# A minibinder on the helical face of a cyanobacterial DUF4388 protein

The target, a DUF4388 domain-containing protein from Cyanobacteriota, presents a mostly helical surface where aromatic and aliphatic side chains lie among arginines, lysines and glutamines. The chemical problem is to cover the nonpolar groups while accommodating their charged and polar neighbours. All structures and effects described here are computed, and none has been confirmed by experiment.

Target sequence: MKQENELPFGSDILADLQRGKLMIVNARKRNGLILYKDFHAEFAGPGSAVGGSFDMACQRVLPVGNFSLLEPESDEDRQKAYLIRRQWIRFTKQVTDEPQPIQRAQKILTQFEAFFDAQTVAQMPDEAFARLVGVLPQTVHMVRRSGGDSDGSRR

Starting binder, 69 residues: MELLFTLFAFARFLGVSDDDIDEVARKVRRSDGAMSPREVLDELARRLPDRNEDNIEILEEVLEIYEDQ

The predicted pose of the binder on its target:
Amino acid sequence: MKQENELPFGSDILADLQRGKLMIVNARKRNGLILYKDFHAEFAGPGSAVGGSFDMACQRVLPVGNFSLLEPESDEDRQKAYLIRRQWIRFTKQVTDEPQPIQRAQKILTQFEAFFDAQTVAQMPDEAFARLVGVLPQTVHMVRRSGGDSDGSRR
Amino acid sequence: MELLFTLFAFARFLGVSDDDIDEVARKVRRSDGAMSPREVLDELARRLPDRNEDNIEILEEVLEIYEDQ
């Protein structure tokens, strides 16, 4: 399995983002990057551009899943990746349109479990989800504890 | 084909199960290239647990991004 433009090991993702380097989340893998910003976070899913003008203000990153970044090979690659990143932003924004914080937290957790799996989501911090959908980390914590009980009784 | 993988990623986030994704992928393989991207999108849309215009539009805009080049 080879991805010739795949970024190697050990690269400092955050430093690269803060320099404005443009990278692409590998579309072929179940993966993504959570980008922490001043008061929120964003999820860059498969195919997304990260870096460039989107992410110079990024303060912290959390790779999720089978994480892989690619270097863009053309201006066309960059343009598609920018547009796909906007689709992931639009997707996440639909969750924030839910007015009830508990329902926003439940919705984002359900969506991440559907894409990744329960184990991956269980390892993600409450803060990541809280920043993604504009709720308190305690709201996420309460939903995860309640959902775990419910998930245990249904399947 | 990046389009297909990207459509599947969004569909999974929208709640299409892995079994349904695998079934659509099998249909694509059996078609030997005869199944258009629009037909793939229609198969995914049929399998959305929450079939609303916003969810379908997400998939359609992914398709448009790749087709507009």

The binder meets the target mainly through helices 1 and 4. Each variant is built on the best design so far, called the reference, and compared with it. Mutations always refer to the binder.

## Helix 1 and the aromatic pocket

Predicted binding after F13W is on par with that of the reference. Binder F13, on helix 1, sits in a pocket formed by target F43, W88, F91, Q111, F112 and F115. Tryptophan reaches the same residues, so the pocket appears to accept a larger ring without rewarding it. F13 stays.

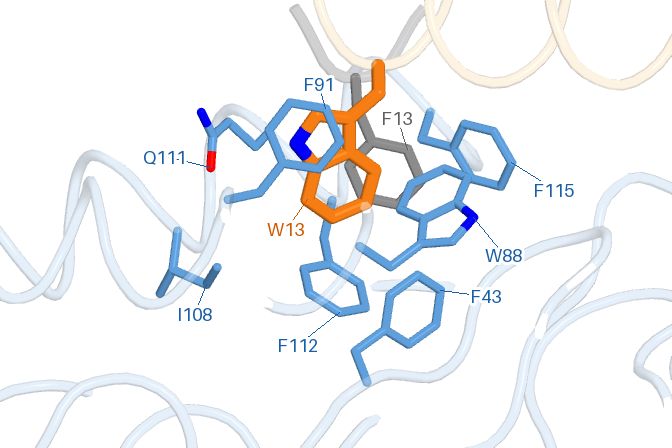
F13W beside target F43, W88, F91, F112 and F115, with the old side chain in gray, the new one in orange and target residues in blue. The close-ups each come from a single predicted structure, whose polar contacts are dashed; the description keeps to bonds found in a majority of the models.

F13Q is likely to be strongly detrimental to binding. Glutamine still touches target W88, F91 and F115 but loses F43, Q111 and F112. A polar amide probably fills this aromatic pocket poorly and pays a price for leaving water.

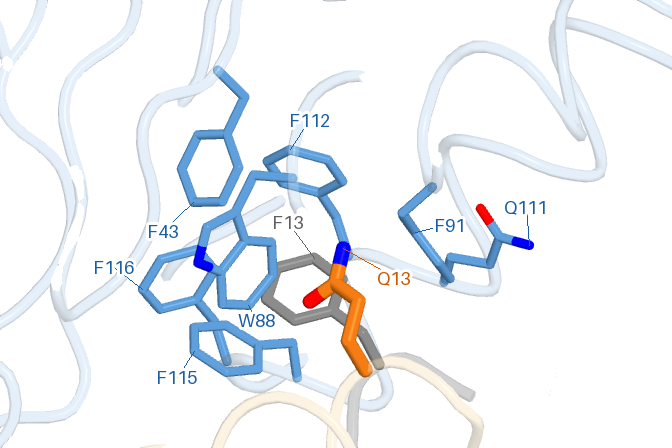
F13Q among target F43, W88, F91, Q111, F112 and F115.

Variant A9L has sharply decreased predicted affinity. Binder A9, a helical turn from F13, lies against target P46, W88 and F115. With leucine, the complex has no reliable modelled arrangement. The likely reason is that a methyl group fits here, while a larger branched side chain holds the helix away.

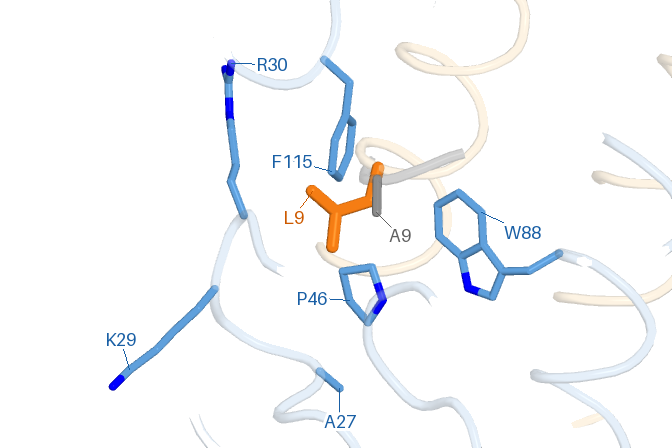
A9L near target P46, W88 and F115.

Once F5D+F13M is introduced, the modelled interaction strengthens. On helix 1, F5 rests against target R28, and aspartate keeps that contact while adding a salt bridge. Methionine, flexible and nonpolar, retains all the pocket partners of F13. Either charge pairing or a better pocket fit could account for the gain, since neither mutation is tested alone. This variant becomes the reference.

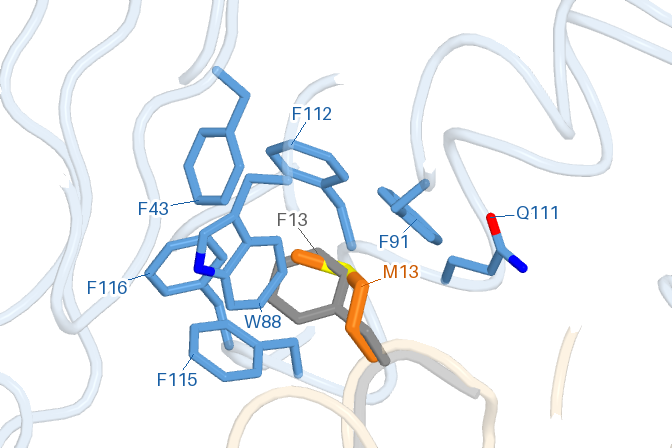
F13M in the pocket of target F43, W88, F91, Q111, F112 and F115.

## Helix 1 flanks and the polar rim

Predicted affinity after D5M+F10E stands far below that of the reference. Methionine removes the charge that pairs with target R28, and glutamate replaces a helix 1 ring lying on target I84, Q87 and W88. The binder's placement becomes too uncertain to read new contacts, and this pair alone cannot show which mutation is responsible.

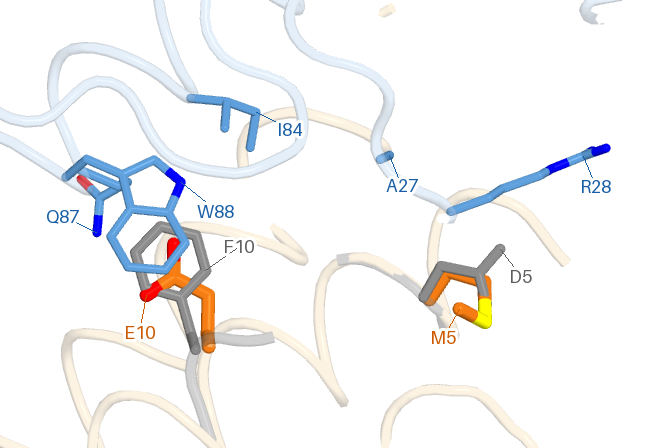
D5M+F10E laid onto the earlier design's pose, with target A27, R28, I84, Q87 and W88.

Applied alone to the reference, F10E is predicted to be binding-neutral. Glutamate gives up target I84 but touches W88 and F91 and hydrogen-bonds to Q87, which may offset the lost ring. The preceding drop therefore points to D5M, by itself or in combination with F10E. The reference keeps F10.

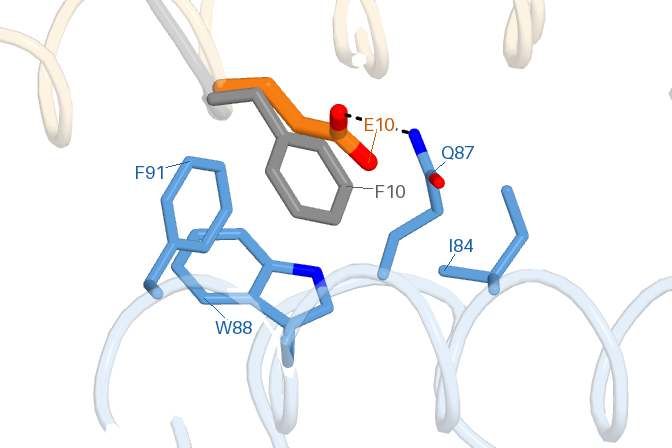
F10E with target I84, Q87, W88 and F91.

Computed binding after R12G+N52D matches that of the reference. Binder R12, on helix 1, lies against target F115 and close to the like-charged R30, whereas glycine only grazes A114 and F115. Lost packing and relieved repulsion may cancel. In a binder loop, N52 brushes target Q94, and aspartate finds no lasting partner. Neither mutation is kept.

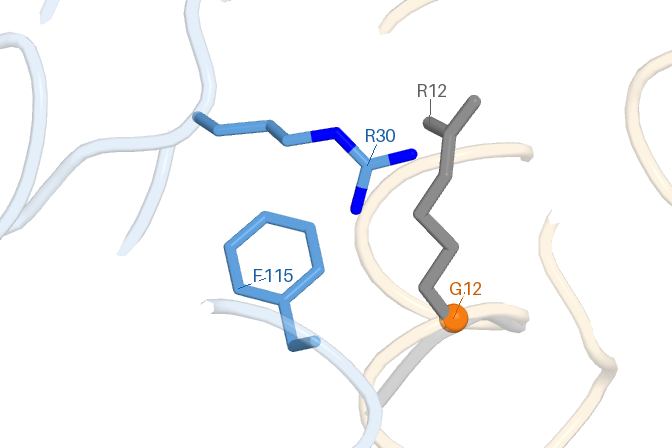
R12G next to target R30 and F115.

F10L+D18N is likely to be very detrimental to binding. Of the target residues under F10, leucine retains only W88. On helix 2, D18 forms a salt bridge with target R30, which neutral asparagine reduces to a glancing contact. Binder L14 also loses target F91. Both packing and charge pairing suffer, so the cost cannot be assigned to one mutation.

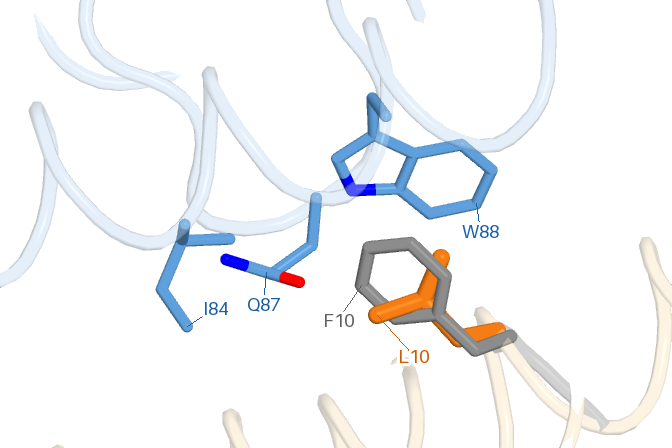
F10L with target I84, Q87 and W88.

Variant D18Q+D54N has predicted affinity matching the reference. Glutamine trades the salt bridge to target R30 for a hydrogen bond. On helix 4, D54 hardly reaches target R90 and Q94, while asparagine hydrogen-bonds to R90. Binder R12 also gains hydrogen bonds to the backbone of target A114 and F115. The R30 salt bridge thus seems replaceable, at least when other polar contacts form. The reference is unchanged.

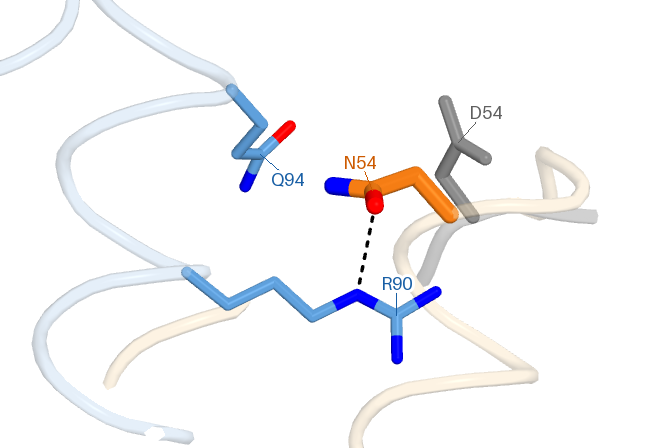
D54N beside target R90 and Q94.

Once E2D is introduced, the modelled interaction stays essentially unaltered. E2, at the start of helix 1, only skims target A27. The shorter aspartate settles against A27 and forms a salt bridge with R28. That pairing brings no clear gain, perhaps because water competes for charges at the edge of the site.

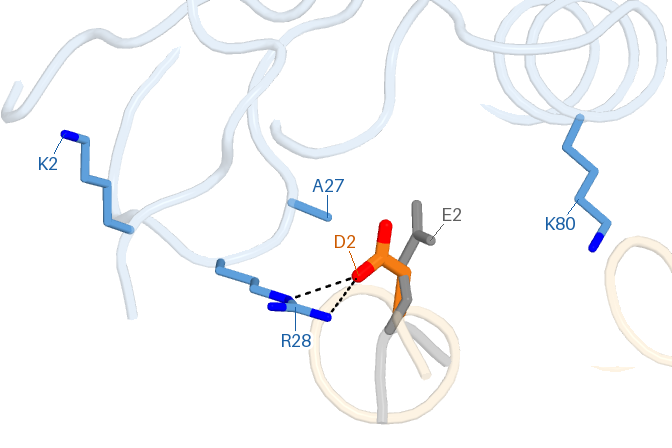
E2D near target A27 and R28.

Predicted affinity after E61K stands level with that of the reference. On helix 4, both glutamate and lysine lie along target Q87. The salt bridge between E61 and target R90 in the starting design is already absent from the reference, which may explain why reversing the charge costs so little.

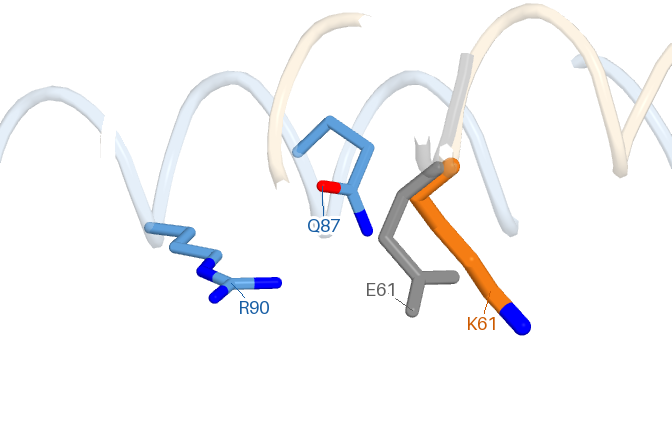
E61K with target Q87 and R90.

Applied to the reference, E2K is also expected to be binding-neutral. The faint contact with target A27 gives way to an equally faint one with D77. Since either charge is tolerated, this end of helix 1 seems to contribute little.

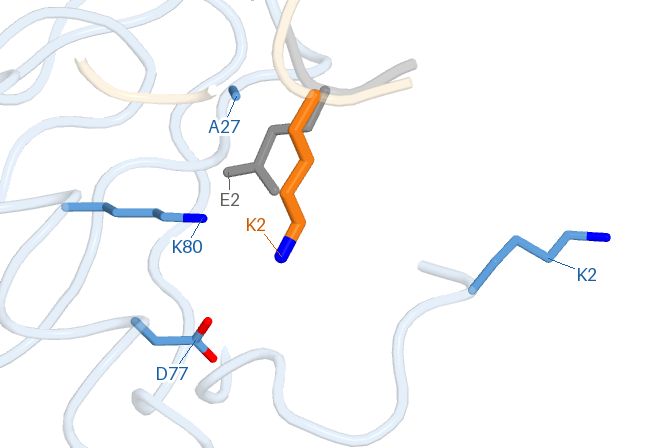
E2K near target A27, D77 and K80.

Predicted binding after R12G alone is comparable to that of the reference. Glycine again gives up the arginine's packing on target R30 and F115, along with the like-charge approach to R30. With N52 unchanged, this suggests that the arginine offers little net benefit. R12 nevertheless remains in the reference.

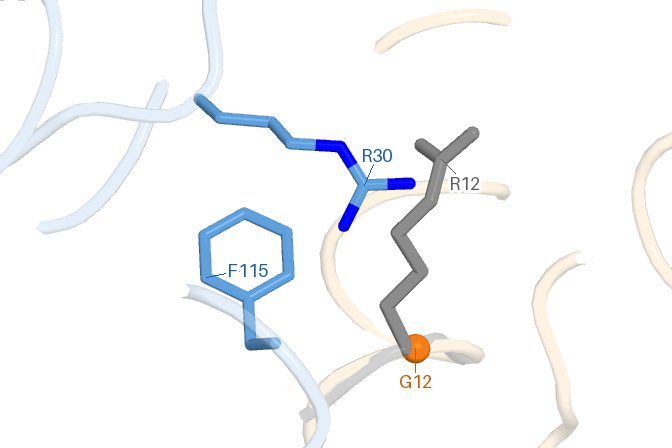
R12G with target R30 and F115.

## The target helix from I84 to F91

F10K+V62T is likely to be highly detrimental to binding. Binder F10 and V62, the latter on helix 4, both cover target I84 and Q87, and the variant yields no dependable binding geometry. Lysine brings positive charge to an already basic site, and threonine swaps a methyl for a hydroxyl beside I84. Either or both could be responsible.

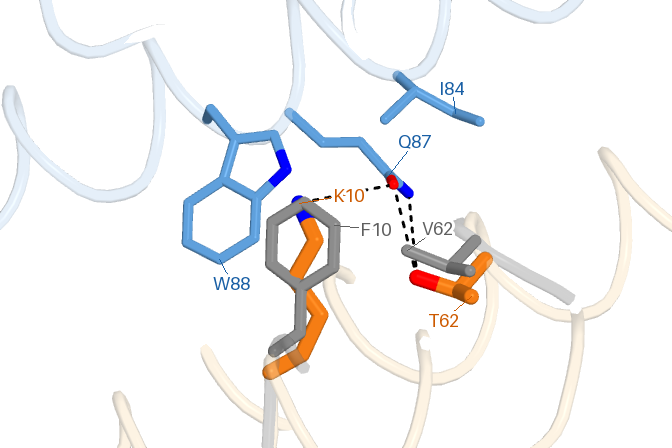
F10K+V62T with target I84, Q87 and W88.

Variant V62N has greatly decreased predicted affinity. Asparagine loses target I84 and only just reaches Q87. Nearby, binder F10 also leaves I84, and binder I58 loses its contacts with target Q87 and R90. Valine's compact nonpolar side chain probably helps seat helix 4 in a way that an amide cannot.

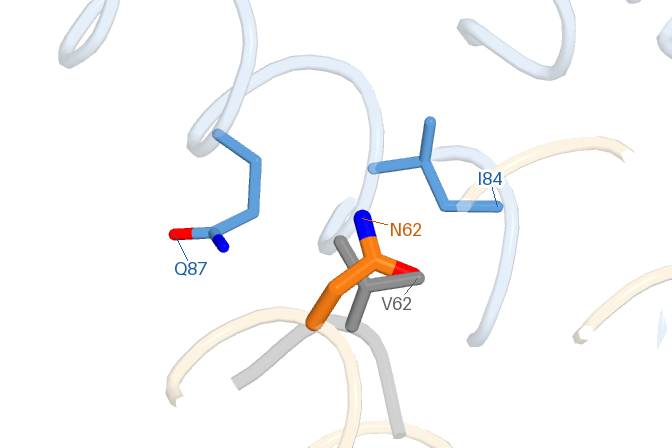
V62N beside target I84 and Q87.

Once L14F is introduced, the modelled interaction strengthens. Position 14 on helix 1 packs against target F91 both before and after the change. A broader ring may cover F91 better, though the unchanged partner leaves the cause uncertain. The gain comes despite the loss of a hydrogen bond between the backbone of binder I58 and target Q87. L14F is carried forward.

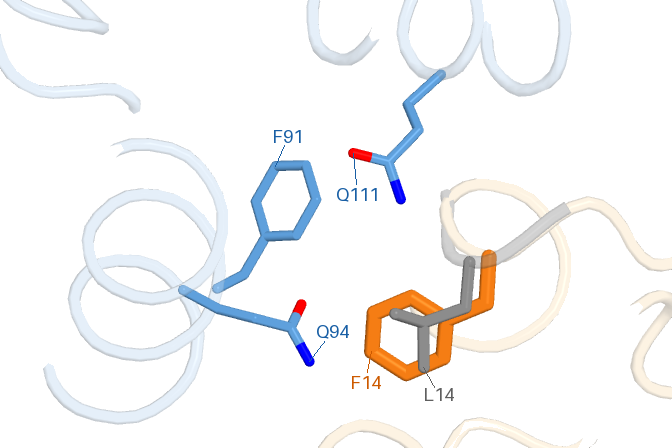
L14F with target F91, Q94 and Q111.

## What this target wants from a binder

The best design carries F5D+F13M+L14F. Its predicted binding is far better than that of the starting binder, and its interface is modelled with confidence.

Final binder: MELLDTLFAFARMFGVSDDDIDEVARKVRRSDGAMSPREVLDELARRLPDRNEDNIEILEEVLEIYEDQ

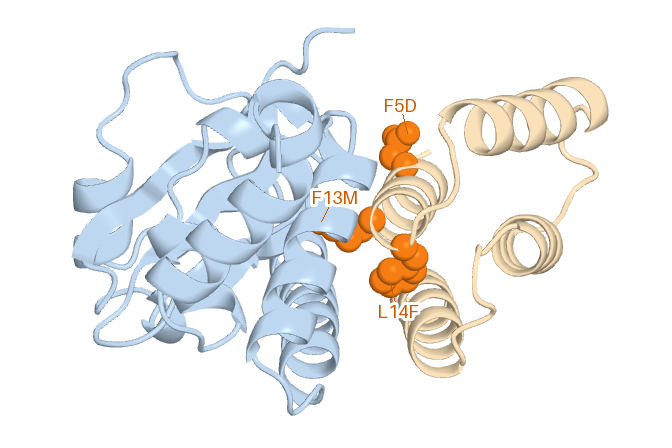
The whole final complex, with the target in pale blue, the binder in pale orange and side chains that differ from the start as orange spheres.

The predictions favor a nonpolar core on binder helix 1. Position 13 needs a sizeable hydrophobic side chain for the target's aromatic pocket, and methionine, phenylalanine and tryptophan all serve. Position 9 appears to need a small one against target P46 and W88, while phenylalanine is preferred to leucine at position 14, against target F91. On helix 4, nonpolar V62 covers target I84. Binder I58, I65 and Y66 extend the packing along that target helix, although they remain untested.

At the rim, the predictions favor aspartate at binder position 5, near target R28. The evidence comes from paired mutations, and the final model retains the contact without the salt bridge. Binder positions 2, 12 and 61 tolerate the changes tried, and added polar contacts at the edge do not reliably improve predicted affinity. Position 10 accepts phenylalanine or glutamate, while leucine and lysine remain suspect because they appear only in poorly performing pairs.

The clearest things to avoid, by these predictions, are extra bulk at binder position 9 and polar amides at positions 13 and 62.